Researcher: The target is an HPt domain-containing protein from unclassified Bacteroidota: MSTQEPKPYNLKKLSGFLGDDPQQVVEMIGLFLETIPPELVLLKENAARGCFDEVATIAHRIKPSLDVFDLQQAMKVIRTLELFSKDGATQREVPALVEELTVTLQYALKIMADELRH

The starting nanobody, numbered sequentially, is: EVQLQASGGGLVQAGGSLRLSCAASGRTLSINATAWFRQAPGKEREFVTAITRRAGRTSYTDSVKGRFTISRDNAKNTVYLEMNSLKPEDTAVYYCATIILNENGNYPNEDEYEYWGQGTQVTVSS

Co-folded model of the target and the binder:
Amino acid sequence: MSTQEPKPYNLKKLSGFLGDDPQQVVEMIGLFLETIPPELVLLKENAARGCFDEVATIAHRIKPSLDVFDLQQAMKVIRTLELFSKDGATQREVPALVEELTVTLQYALKIMADELRH
Amino acid sequence: EVQLQASGGGLVQAGGSLRLSCAASGRTLSINATAWFRQAPGKEREFVTAITRRAGRTSYTDSVKGRFTISRDNAKNTVYLEMNSLKPEDTAVYYCATIILNENGNYPNEDEYEYWGQGTQVTVSS
């Protein structure tokens, strides 16, 4: 039992939806690795430009992918990000939330990529 | 591990066409994207085009848009580059490379690519 490398995601929900087919799980991991980094770039760009409606739209768009992989920490951050992007009183916090989401997801992406290498 | 073999180069007259192939073997399900880079004599290696394995999203450097088409056949683990309307400035050694994670969302960055094939020579005569 590994006690020092908790995974930030878990594949049980995804596997259940895919009928426990390991190749389909690998395909969905691969698609996640392909699509999430460009979305994070868009989040950063729109947050830097103050386009908070677009930040909320992007956050809403990627939430289902985070839910399917049971990315609990990223889900907490993205929900806050979406909420704060819609409220002028909290919009100054948005760049920091985008940075936190990026770091959280990059960690998960690296672990997923490493698992595909094996 | 992934192994790549590029093929299909040759000598062609300006205005002609060539089709390059990049065949992958090994742990090919780990591949995120395959790209073509090229290096002309005396120049640094430059990005030409890339395609993602699953979504099929493509990216092209400006000088080849409309003339080059990248495609993939995942059943054969092969990526193709159709090169049309070739110009002498397209003369180069063409390399294919694969990436597992595009962390920066930046396909032209060759430092992100983990596995590289041997090059195939394309020579376009006037």

Modeller: All structures and outcomes here are computed, with each effect coming from a comparison of predicted interfaces rather than from measurement.

Researcher: What do N32S, R54Q and I100R do together? Binder N32 contacts target L33 and E34. Binder R54 forms a salt bridge with target E27 and touches G30, L31 and E34, while binder I100 rests on target A113 and R117.

Modeller: They are expected to hurt badly, leaving no reliable binding pose. Losing a salt bridge and placing a positive charge near target R117 could both contribute.

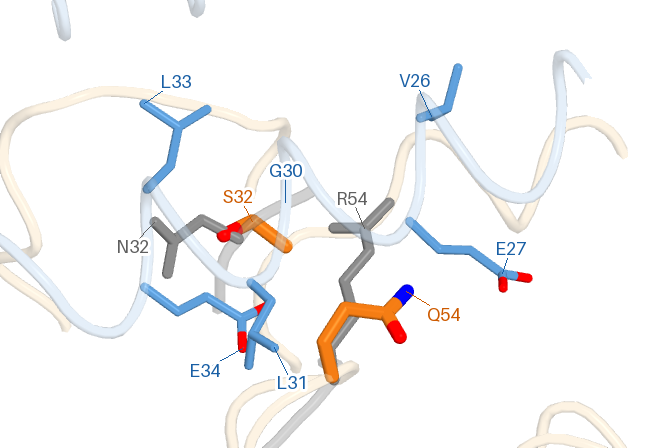
Binder R54Q and N32S near target E27, L33 and E34, with old side chains gray, new ones orange and target residues blue. Each close-up shows one of several predicted models, with close polar atoms joined by dashes; the text follows the consensus of the predictions, so the two can differ.

Researcher: And N32F, A33V and A55L? Besides N32, this alters binder A33, which has no stable target contact, and A55, whose backbone hydrogen-bonds to target E34.

Modeller: This variant is expected to be a much weaker binder. Its placement is uncertain, so the contacts offer no explanation.

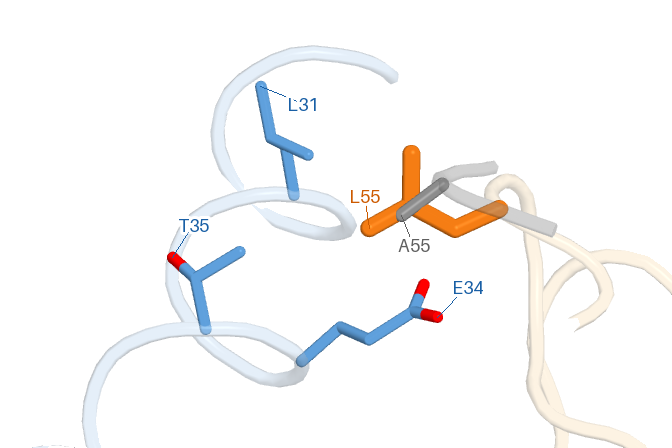
Binder A55L beside target L31, E34 and T35.

Researcher: What about R27L, L101H and G105P? Binder R27 hydrogen-bonds to the backbone of target L116, R117 and H118. Binder L101 lies against target L33, L109, K110 and A113, and binder G105 grazes target P37 and V41.

Modeller: A large loss is predicted, with no convincing pose. Leucine cannot make arginine's side-chain hydrogen bonds, histidine is more polar than leucine, and proline constrains a loop; any could matter.

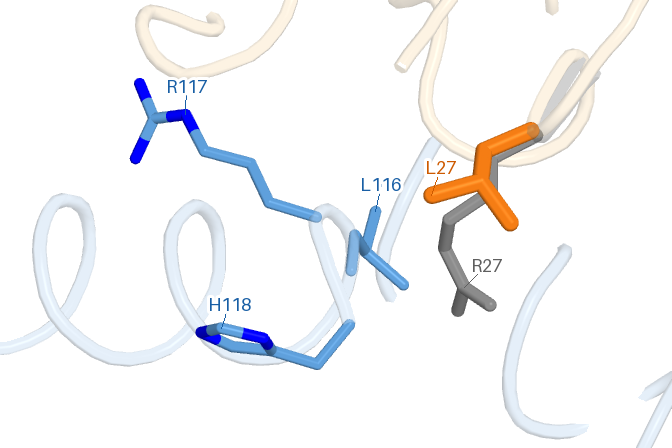
Binder R27L, overlaid on the earlier pose, near target L116, R117 and H118.

Researcher: Take R53N alone. Binder R53 only brushes target E34.

Modeller: It is expected to hurt. The N53 backbone and binder R54 gain polar contacts with target E34, but binder T52 loses its hydrogen bond there. That rearrangement may be a poor trade, so the starting design stays.

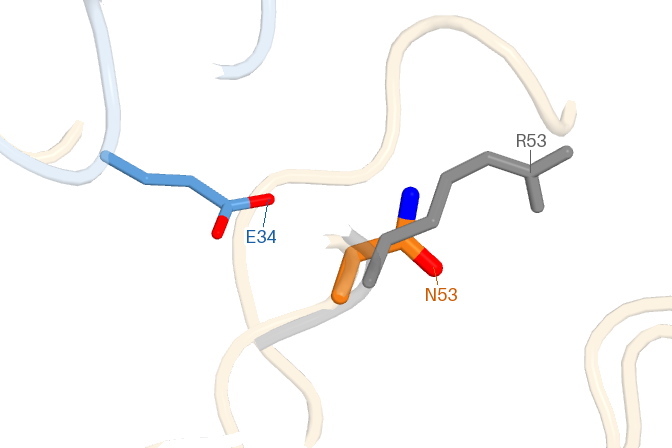
Binder R53N beside target E34.

Researcher: How about N104S? Binder N104 hardly reaches target V41.

Modeller: This is expected to help, and it becomes the best design so far. Serine is just as marginal at the interface, and binder L29 loses contact with target V26, so the contacts don't explain the gain.

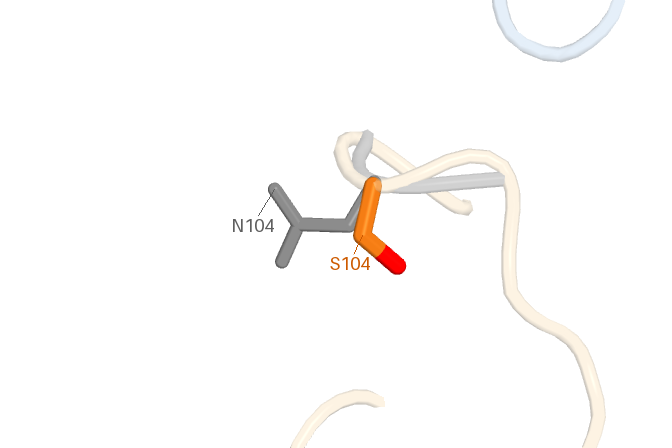
Binder N104S, with no target residue near enough to draw.

Researcher: On that design, what do A55L, I100Y and L101Y do? Binder A55 bonds to target E34 through its backbone, binder I100 touches target R117, and binder L101 touches target L109, K110 and A113.

Modeller: The variant is expected to be a stronger binder, and all three changes carry forward. L55 adds packing against target L31 and E34. Y100 hydrogen-bonds to target K110 and D114 while covering A113 and R117, and Y101 also reaches target L33. Together, the larger side chains probably fill the helical surface better, outweighing contacts lost by binder N32 and E103.

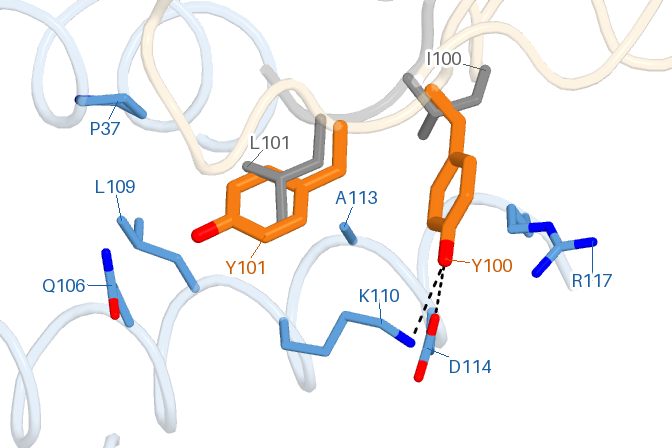
Binder L101Y and I100Y near target L109, K110, A113, D114 and R117.

Researcher: And L55F, N102K and E103Q? Binder L55 sits against target L31 and E34, binder N102 skims target P37, and binder E103 touches target Q106.

Modeller: These are expected to hurt greatly, and no dependable pose emerges. Crowding by phenylalanine or a more positive loop near target K110 might be responsible.

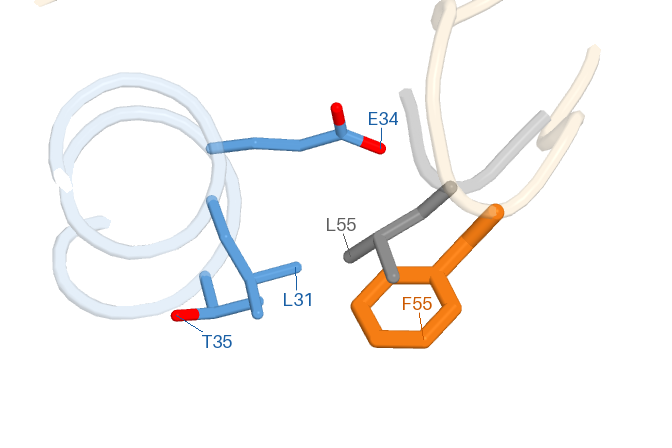
Binder L55F beside target L31, E34 and T35.

Researcher: What about Y101V alone? Binder Y101 spans target L33, L109, K110 and A113.

Modeller: Expect a much weaker binder. Valine retains only target A113, and binder Y100 loses its hydrogen bond to target D114. Valine seems too short to cover this largely nonpolar patch.

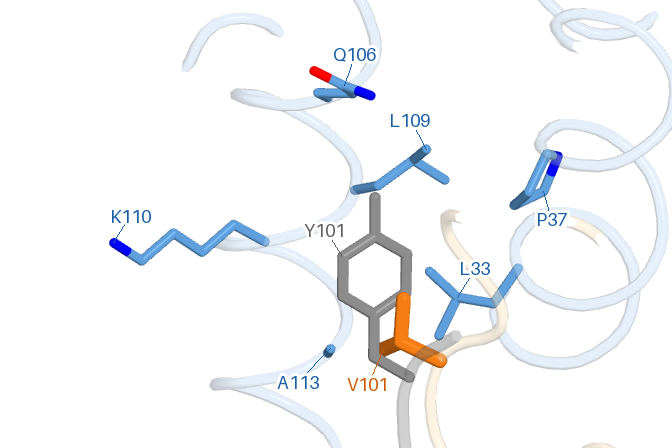
Binder Y101V near target L33, L109, K110 and A113.

Researcher: And Y101P, replacing the same tyrosine?

Modeller: That too is expected to hurt severely. Proline touches target L33 and L116 instead, and binder Y100 slips off target A113. New contacts from binder R53 and E103 don't compensate. Again reach is the likely problem, perhaps along with altered loop shape.

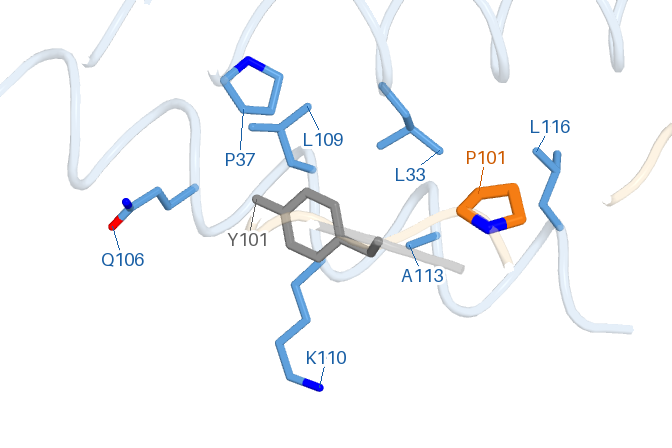
Binder Y101P near target L33, L109, A113 and L116.

Researcher: Consider R53K, R54N and Y100W. Binder R53 now bonds to target E34 through its backbone, binder R54 pairs with target E27, and binder Y100 hydrogen-bonds to target K110 and D114.

Modeller: The combination is expected to hurt. Tryptophan reaches target I29, G30 and L33 but lacks tyrosine's bonds to K110 and D114. N54 hydrogen-bonds to target E34 yet loses the salt bridge, and K53 scarcely touches E34. The extra packing apparently cannot offset those losses.

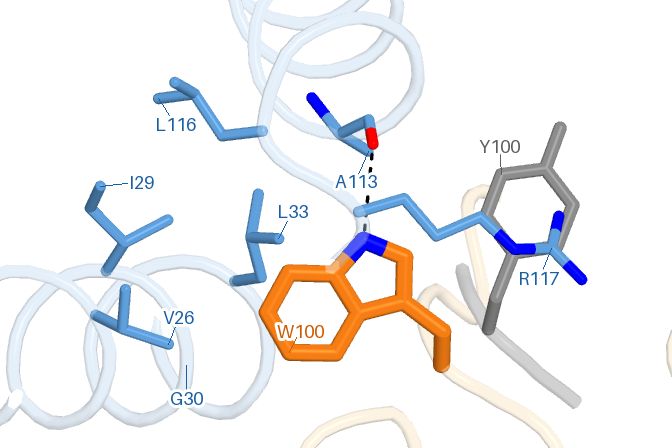
Binder Y100W near target I29, G30, L33, A113 and R117.

Researcher: What of Y100V, Y101V and E103V? These replace both binder tyrosines along target L109 to R117, plus the glutamate touching target Q106.

Modeller: A weaker binder is expected, though the drop is smaller than with Y101V alone. V100 makes no hydrogen bonds, and V101 misses target L109 and K110. V103 picks up target K110, and binder S30 and N32 regain contacts, which may soften the loss.

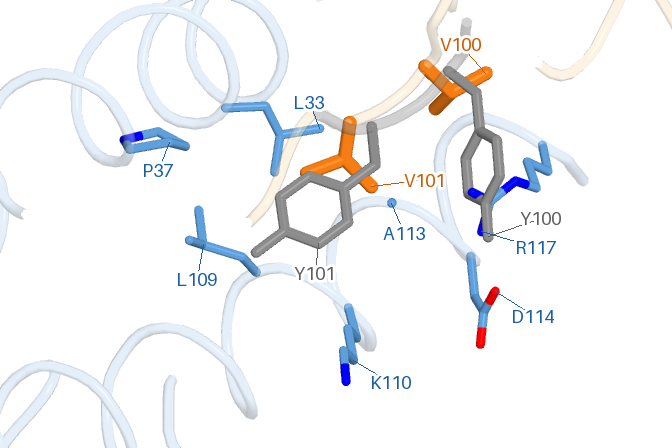
Binder Y101V and Y100V near target L33, K110, A113 and R117.

Researcher: And R54S, S104A and E114D? Binder R54 and E114 form salt bridges with target E27 and R117 respectively, while binder S104 grazes target V41.

Modeller: They are expected to hurt. A104 stays peripheral, but both original bridges disappear, even though binder R53 takes over pairing with target E27. Aspartate keeps glutamate's charge but is probably too short to reach target R117.

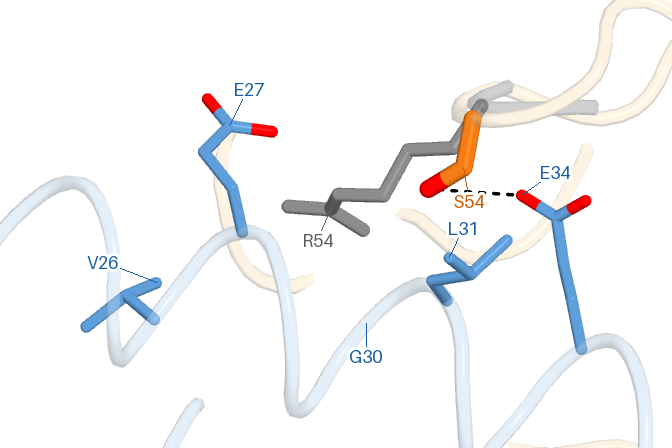
Binder R54S near target E27, L31 and E34.

Researcher: How do T52H, Y100L and S104L fare? Binder T52 hydrogen-bonds to target E34, binder Y100 to target K110 and D114, and binder S104 lies near target V41.

Modeller: They are expected to hurt substantially, with no trustworthy pose. Histidine may crowd target E34, and leucine lacks tyrosine's hydroxyl, but the effects cannot be separated.

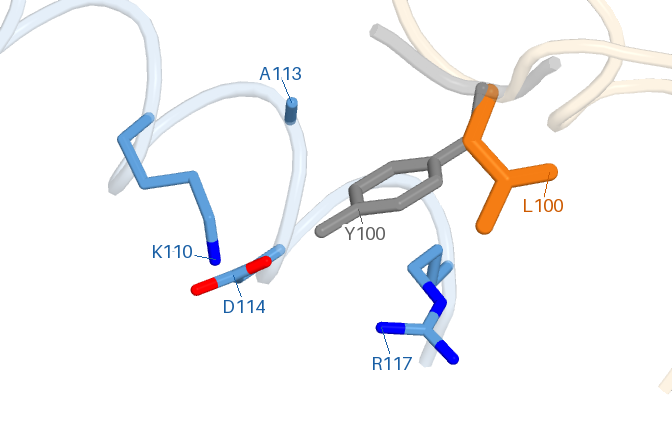
Binder Y100L, overlaid on the earlier pose, near target K110, A113, D114 and R117.

Researcher: What about R53K, R54L and Y100R? The binder's arginines engage target E34 and E27, and its Y100 covers target A113 and R117.

Modeller: This variant is expected to be a far weaker binder. K53 loses the backbone bond, L54 cannot pair with target E27, and R100 sits close to target R117. Like-charge repulsion probably compounds the lost polar contacts.

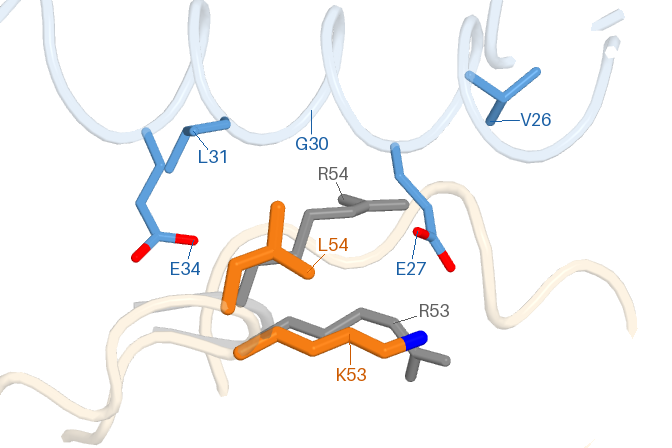
Binder R54L and R53K near target E27, G30, L31 and E34.

Researcher: And R27K, N32L and E103T? Binder R27 bonds to the backbone of target R117 and H118, binder N32 now barely meets target L33 and E34, and binder E103 touches target Q106.

Modeller: These are expected to help, and all are kept. K27 holds only target H118, L32 settles against target L33 and E34, and T103 stays on target Q106. Binder Y101 leaves target L33 but gains a hydrogen bond to the backbone of target Q106, and binder S30 reaches target L116. Better nonpolar packing may contribute, though no change is isolated.

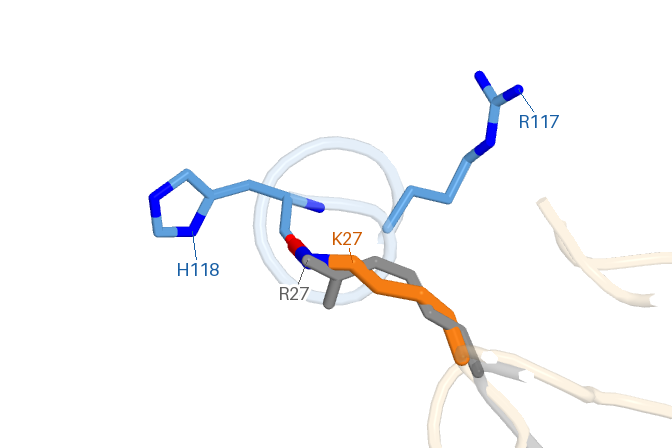
Binder R27K beside target R117 and H118.

Researcher: Which design is best overall?

Modeller: That last variant, predicted to bind far more strongly than the start, with a confidently modelled interface. It carries R27K, N32L, A55L, I100Y, L101Y, E103T and N104S: EVQLQASGGGLVQAGGSLRLSCAASGKTLSILATAWFRQAPGKEREFVTAITRRLGRTSYTDSVKGRFTISRDNAKNTVYLEMNSLKPEDTAVYYCATIYYNTSGNYPNEDEYEYWGQGTQVTVSS

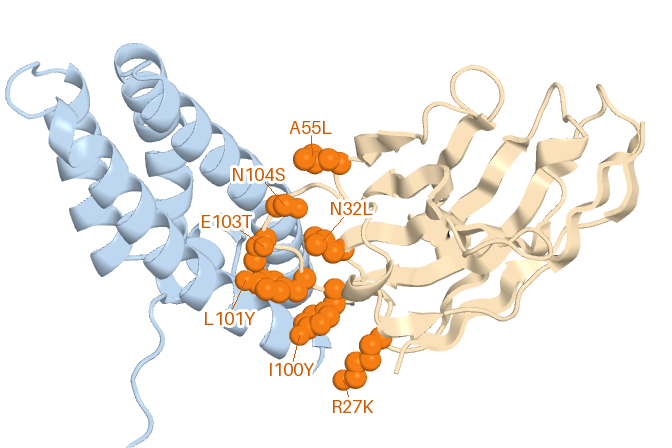
The final complex, with the target pale blue, the binder pale orange and changed side chains as orange spheres.

Researcher: What does this target want from a binder?

Modeller: The predictions favor a large side chain at binder 101, with tyrosine covering target L109, K110 and A113; this has the clearest single-change support. Beside it, they favor Y100 bonding to target D114. Target E34 is held by binder T52 and the backbone of binder 53 to 55, with binder leucines 32 and 55 packing alongside. Binder R54 and E114 supply long, charged partners for target E27 and R117, while binder K27 holds target H118. Serine is preferred to asparagine at binder 104.

On the binder, avoid valine or proline at 101 and asparagine at 53. Judging only from combined changes, also avoid arginine at 100, replacing R54 and shortening E114.